The target is the small subunit of exodeoxyribonuclease 7 from Bacillota. Its site is a helical surface, approached here by a 118-residue nanobody.

Target sequence: MPEYKYEEAIARLEEIIEKLEQGNLSLEESLSLFEEGIKLTKICTKILDEAEGRVQVLIKDLNGQIDFKDFDGGCI

Starting nanobody: QVQLQESGGGLVQAGGSLRLSCTTSGFTSDPAALSWFRQAPGEEREFVGRILVYYGSTRYADSVKGRFTISRDNAKNTFYLQMNSLKTEDTAVYYCAALDLDDAGLYWGQGTQVTVSS

The two are predicted to dock like this:
């Protein structure tokens, strides 16, 4: 499911960007596409932050000490 | 203000290589995407390639696939277009464009000339 959602998000974001680059949209259409684009980028950053968080916790368990900077990387 | 500036254009012989730079400034965070376009005199602007910054994925026009590569300098807010195996048909002004979702903006550079001689 995450891999499927990831690839779908990429494809949709590419489509949105192509439409915006053409420059022939109404203001309402453009703003709607920007709003959707923001949501799509948050999907990626949330997935990456969750994966990084799991890796850092695992490293901590193995080593007994970890720099906690990476635990603050939520998608908001 | 957001600004994009291309550089690295010039004269190169067919079969040669050239690396263009797109220096970005004024963004609050990373742009969501960085695209390269090109335009020869009297022609419409043509898509060359794009990187989706948050995803790290790239897409290229069929005419340049396998010859051009987009990359980024981690420290300098600079994106690159590495152009290999250049052909005379690649002669154009090359533009970078960036999508900033924070400001709902699409920004364009002023372009850099690439001339490929036979």
């Amino acid at each position: 499911m995450p891999e499927y959602k990831y690839e779908e998000a990429i494809a949709r974001l590419e489509e949105i960007i192509e439409k915006l680059e053409q420059g022939n949209l109404s203001l309402e259409e453009s703003l709607s596409l920007f709003e959707e684009g923001i949501k799509l980028t948050k999907i990626c950053t949330k997935i990456l932050d969750e994966a990084e968080g799991r890796v850092q916790v695992l490293i901590k368990d193995l080593n007994g000490q970890i720099d906690f900077k990476d635990f603050d990387g939520g998608c908001i | 203000q957001v600004q994009l500036q291309e550089s690295g254009g010039g004269l190169v012989q067919a079969g040669g290589s050239l690396r263009l730079s797109c220096t970005t400034s004024g963004f609050t965070s990373d742009p969501a995407a960085l695209s390269w376009f090109r335009q020869a005199p009297g022609e419409e602007r043509e898509f060359v390639g794009r990187i989706l910054v948050y995803y790290g994925s790239t897409r290229y026009a069929d005419s340049v696939k396998g010859r051009f590569t987009i990359s980024r300098d981690n420290a300098k807010n600079t994106f690159y277009l590495q152009m290999n195996s250049l052909k005379t048909e690649d002669t154009a002004v090359y533009y970078c464009a960036a999508l900033d979702l924070d400001d709902a903006g699409l920004y364009w550079g002023q372009g850099t000339q690439v001339t490929v001689s036979s």

The site combines hydrophobic target residues, including I10, L13, I17, F34 and I38, with the acidic E14 and E21. Numbering runs sequentially along each chain rather than by an antibody scheme. All structures and binding changes here are computed predictions, not observations. Each round makes one or more swaps in the reference, the best nanobody so far, and only an improvement is carried forward.

Round 1 makes R50K/Y55H/A104V. In CDR2, R50 forms salt bridges with target E14 and E21, while Y55 lies against target Y6, A9, I10, L13 and C44. In CDR3, A104 touches target F34. The prediction for this variant is a loss in affinity. No reliable pose emerges, and the loss cannot be assigned to any one swap.

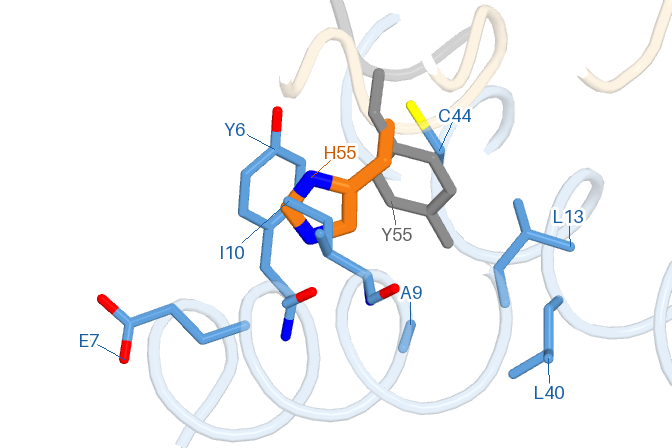
Y55H overlaid on the reference pose, with the old side chain gray, the new one orange, and target residues including Y6, I10, L13 and C44 blue. The close-ups each come from a single predicted structure, whose polar contacts are dashed; only those that persist from model to model count as bonds in the text.

Round 2 makes G105A in CDR3, where the glycine only grazes target F34. This variant may well bind as tightly as the reference, the model suggests. The alanine also just brushes F34, so its methyl group probably adds little buried surface.

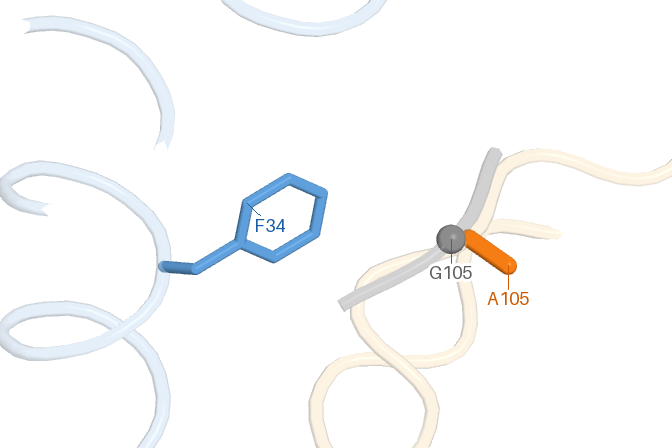
G105A beside target F34.

Round 3 makes D102Y, replacing a CDR3 aspartate that has no lasting target contact. The variant is predicted to bind more favorably, and it becomes the reference. Y102 rests on target I38, plausibly turning an idle charged position into useful hydrophobic contact. Binder Y55 also adjusts, reaching target L48 and moving its hydrogen bond from the backbone of L40 to that of T41.

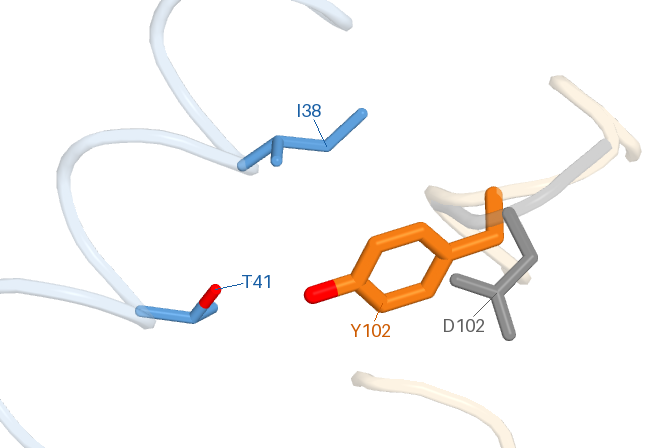
D102Y with target I38 and T41.

Round 4 makes Y55W/R59Y/A104V. Y55 now sits against target I10, C44 and L48, R59 in CDR2 meets target E14, and A104 meets target F34. The computed result is a large loss in affinity, with no dependable pose. Tryptophan may be too bulky here, but either companion swap could be responsible.

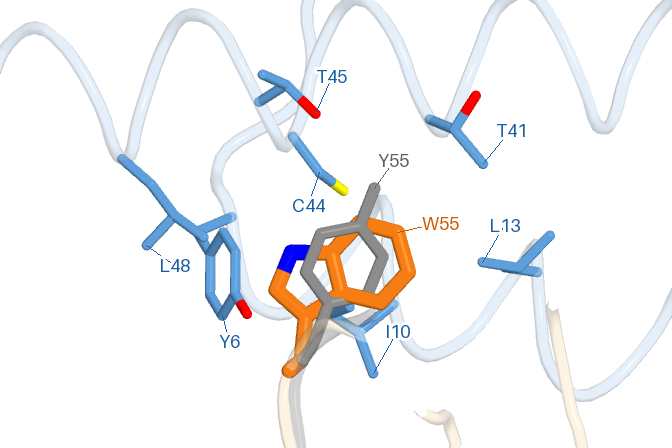
Y55W overlaid on the reference pose, near target I10, T41, C44 and L48.

Round 5 makes Y55F, removing the hydroxyl from the tyrosine that hydrogen-bonds to the backbone of target T41. Taken alone, this swap is expected to tighten binding, and it joins D102Y in the reference. F55 keeps target I10, C44 and L48 and adds packing against L13 and T41. A buried hydroxyl must repay the cost of leaving water, and this largely nonpolar patch seems to prefer a plain ring.

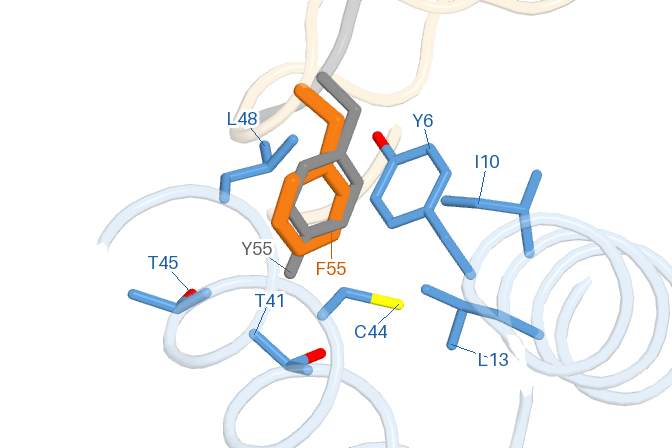
Y55F among target I10, L13, T41, C44 and L48.

Round 6 makes F55N/L101Q/L106I. F55 occupies the patch just described, while in CDR3, L101 covers target F34, G37 and I38 and L106 leans on target E21. The variant is predicted to bind far less favorably and cannot be placed with confidence. Putting polar amides at two hydrophobic contacts is a likely cause, though the swaps are not tested separately.

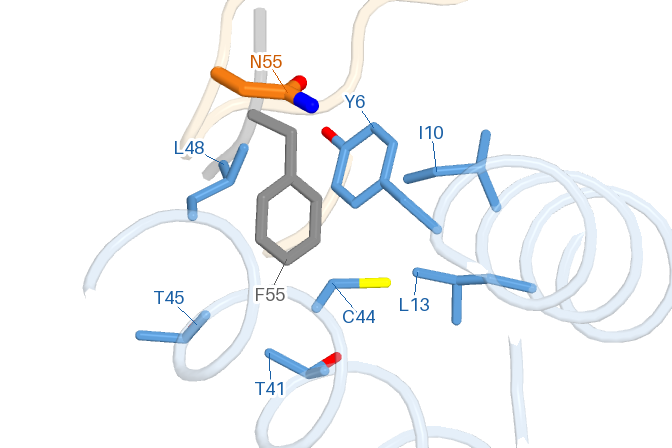
F55N overlaid on the reference pose, near target I10, L13, C44 and L48.

Round 7 makes A33S/S57V/D103E. A33 in CDR1 touches target I17, S57 in CDR2 skims target I10 and E14, and D103 in CDR3 has no stable partner. Predicted affinity is essentially unchanged. S33 still meets I17, V57 settles against I10, and E103 remains unengaged. An added contact need not bring a net gain.

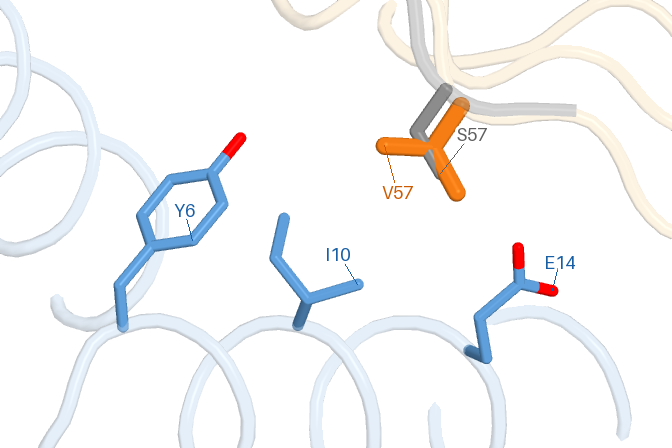
S57V with target Y6, I10 and E14.

Round 8 makes R50N. The arginine pairs with target E14 and E21 and lies along I17. On its own, this swap is expected to weaken binding greatly, and no trustworthy pose results. Asparagine is short and neutral, so it presumably can neither span the two carboxylates nor offset their charge.

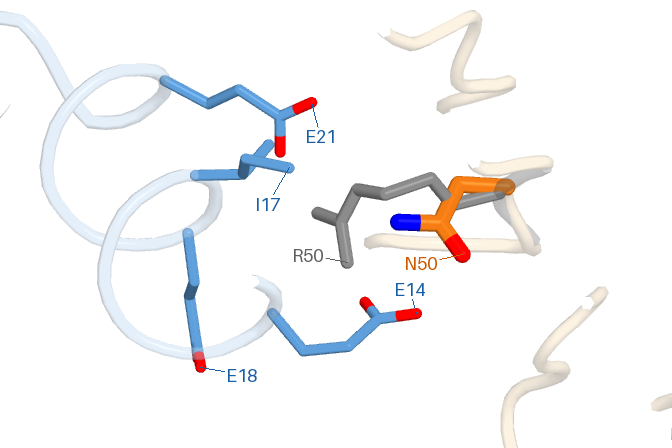
R50N overlaid on the reference pose, with target E14, I17, E18 and E21.

Round 9 makes S35A in CDR1, where the serine hydrogen-bonds to target E21. In the modelled complex the variant binds much less favorably, and its placement is uncertain. Losing the hydroxyl probably leaves a partly buried carboxylate short of a partner.

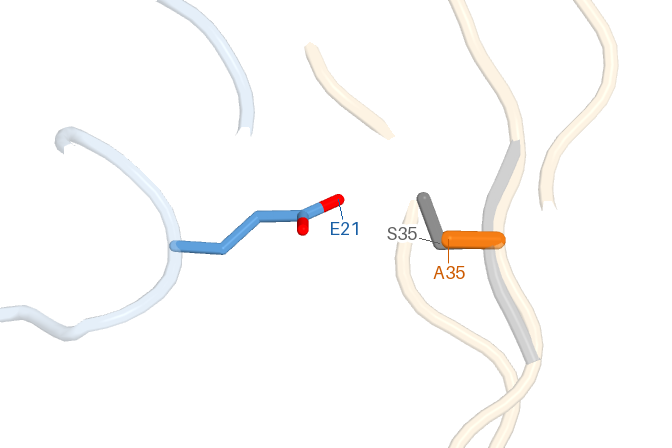
S35A overlaid on the reference pose, beside target E21.

Round 10 makes S57R, at the serine on the fringe of target I10 and E14. The calculation predicts no appreciable change in affinity. R57 touches I10 and forms a salt bridge with target E7, while the bridge to target E14 passes from binder R50 to R59. The gains and losses in this rearrangement may simply cancel.

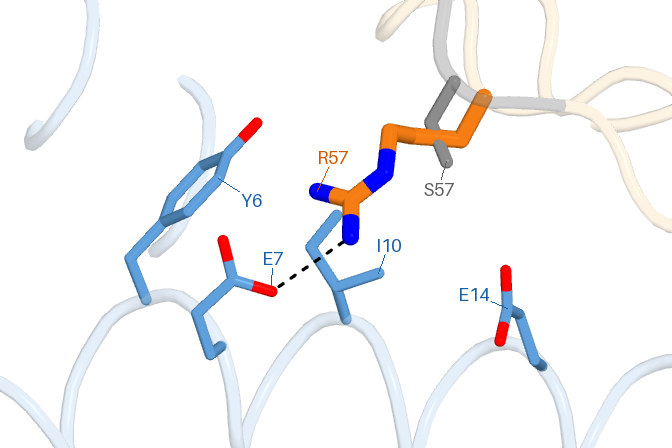
S57R with target Y6, E7, I10 and E14.

Round 11 makes L101M, at the leucine covering target F34, G37 and I38. By prediction, this variant may well bind less tightly than the reference. Methionine touches the same residues, so the contacts do not explain the loss.

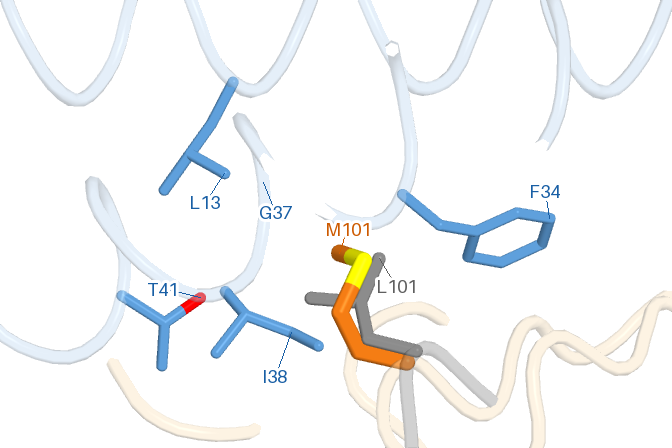
L101M with target F34, G37 and I38.

Round 12 makes L101Y, at the same leucine over target F34, G37 and I38. The modelled variant binds less favorably. Yet tyrosine keeps those contacts and hydrogen-bonds to target T41 and the backbone of G37. Those bonds may not repay the cost of burying and accommodating its hydroxyl.

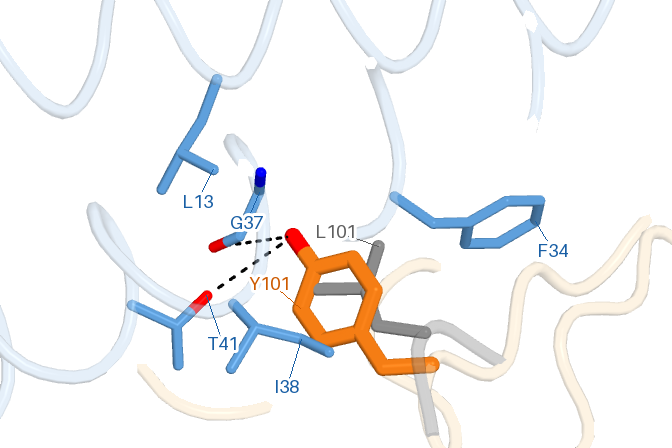
L101Y with target F34, G37, I38 and T41.

Round 13 makes S35T, returning to the serine that bonds to target E21. Computed affinity stays about the same. Threonine preserves the hydrogen bond and also presses against E21. Set beside the alanine result, this suggests that the hydroxyl is what matters.

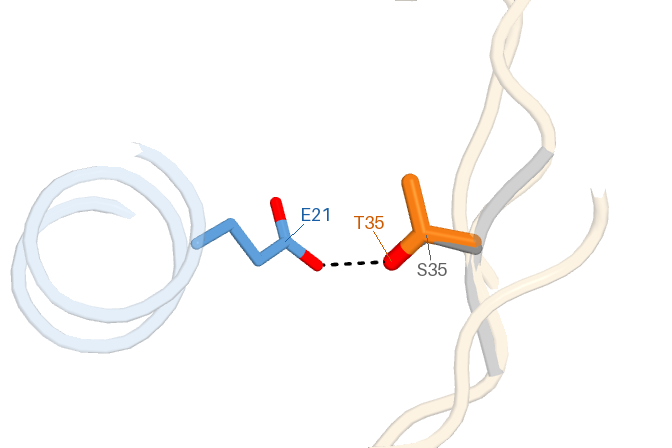
S35T beside target E21.

Round 14 makes A33V, at the alanine facing target I17. Taken alone, the swap is predicted to make binding far weaker, and the model finds no convincing pose. Since serine is tolerated in round 7, the likely problem is too little room for a branched side chain.

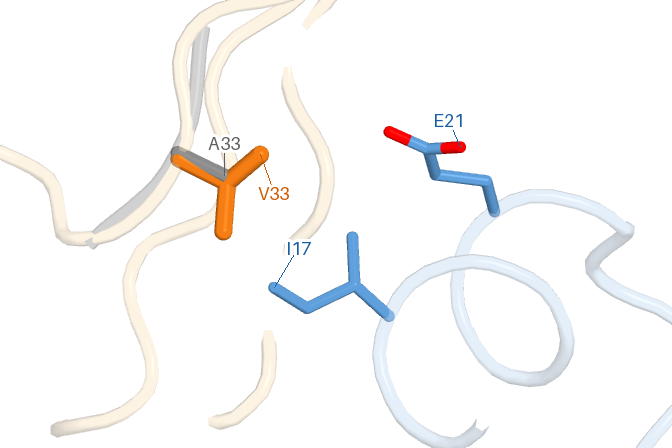
A33V overlaid on the reference pose, with target I17 and E21.

Round 15 makes L106Y, at the leucine resting on target E21. Simulations predict that the variant binds far less favorably. Y106 gains a hydrogen bond to E21, but binder A33 loses contact with target I17. The larger ring may push the neighboring surfaces apart.

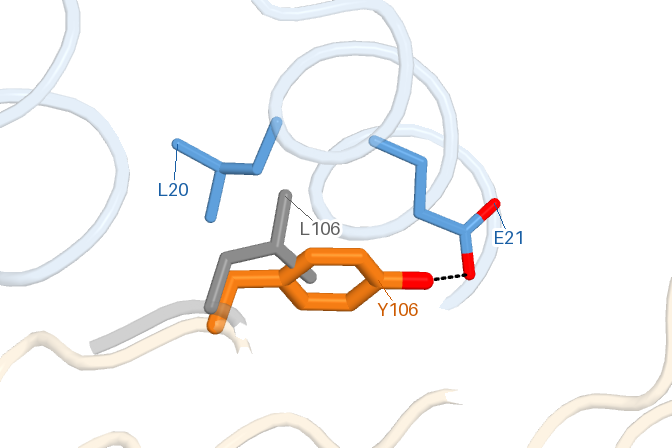
L106Y with target L20 and E21.

Round 16 makes Y54Q/L101F/G105A. Y54 in CDR2 lies against target T41, L101 covers target F34, G37 and I38, and G105 grazes F34. The prediction is a gain in affinity, and all three swaps enter the reference. Q54 has only a glancing contact with T41, as does A105 with F34. F101 keeps the leucine's partners and also reaches target L13, I16 and I17. A ring without tyrosine's hydroxyl may settle further into this hydrophobic surface. G105A is neutral in round 2, but no variant separates L101F from Y54Q, so the gain belongs to the combination.

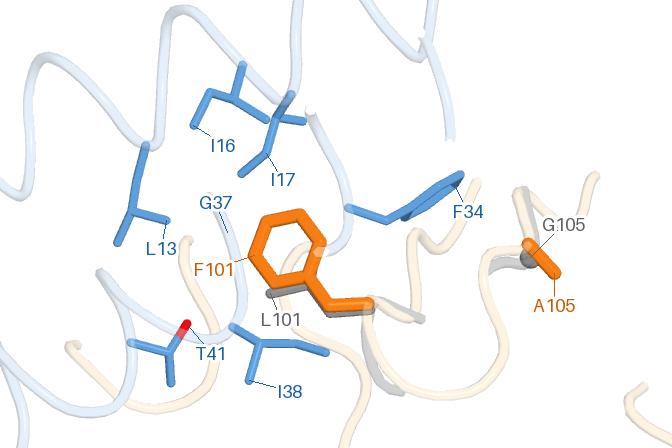
L101F and G105A with target L13, I16, I17, F34, G37 and I38.

The best design overall carries Y54Q/Y55F/L101F/D102Y/G105A. It has a confidently modelled interface and is predicted to bind far better than the starting nanobody.

Final nanobody: QVQLQESGGGLVQAGGSLRLSCTTSGFTSDPAALSWFRQAPGEEREFVGRILVQFGSTRYADSVKGRFTISRDNAKNTFYLQMNSLKTEDTAVYYCAALDFYDAALYWGQGTQVTVSS

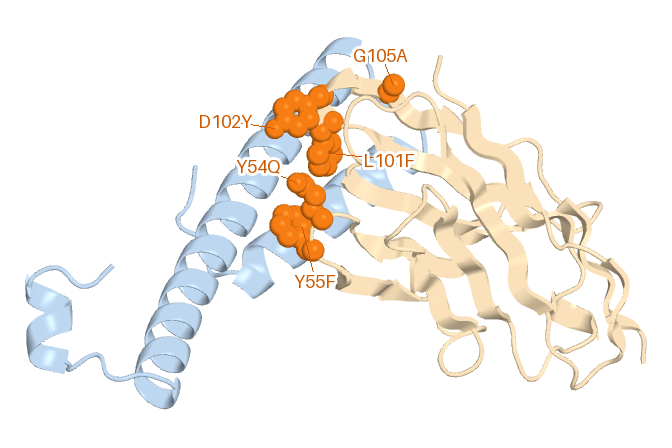
The whole final complex, with the target pale blue, the binder pale orange, and side chains that differ from the start as orange spheres.

The predictions favor a binder that serves two kinds of surface. On the hydrophobic part, they favor phenylalanine at binder position 55 against target I10, L13, C44 and L48, and tyrosine at 102 against target I38. Phenylalanine at 101, supported only in combination, spans from target L13 to I38, while binder L99 and A104 help cover target F34. On the acidic part, they favor binder R50 bridging target E14 and E21, and a small hydroxyl-bearing residue, serine or threonine, at binder position 35.

The predictions also favor keeping binder position 33 small and retaining leucine at 106, whereas 57, 103 and 105 tolerate the swaps tried. They argue against removing the polar partners of target E21, adding bulk at binder positions 33 or 106, and placing polar groups at 55 or 101, even where those groups offer a hydrogen bond.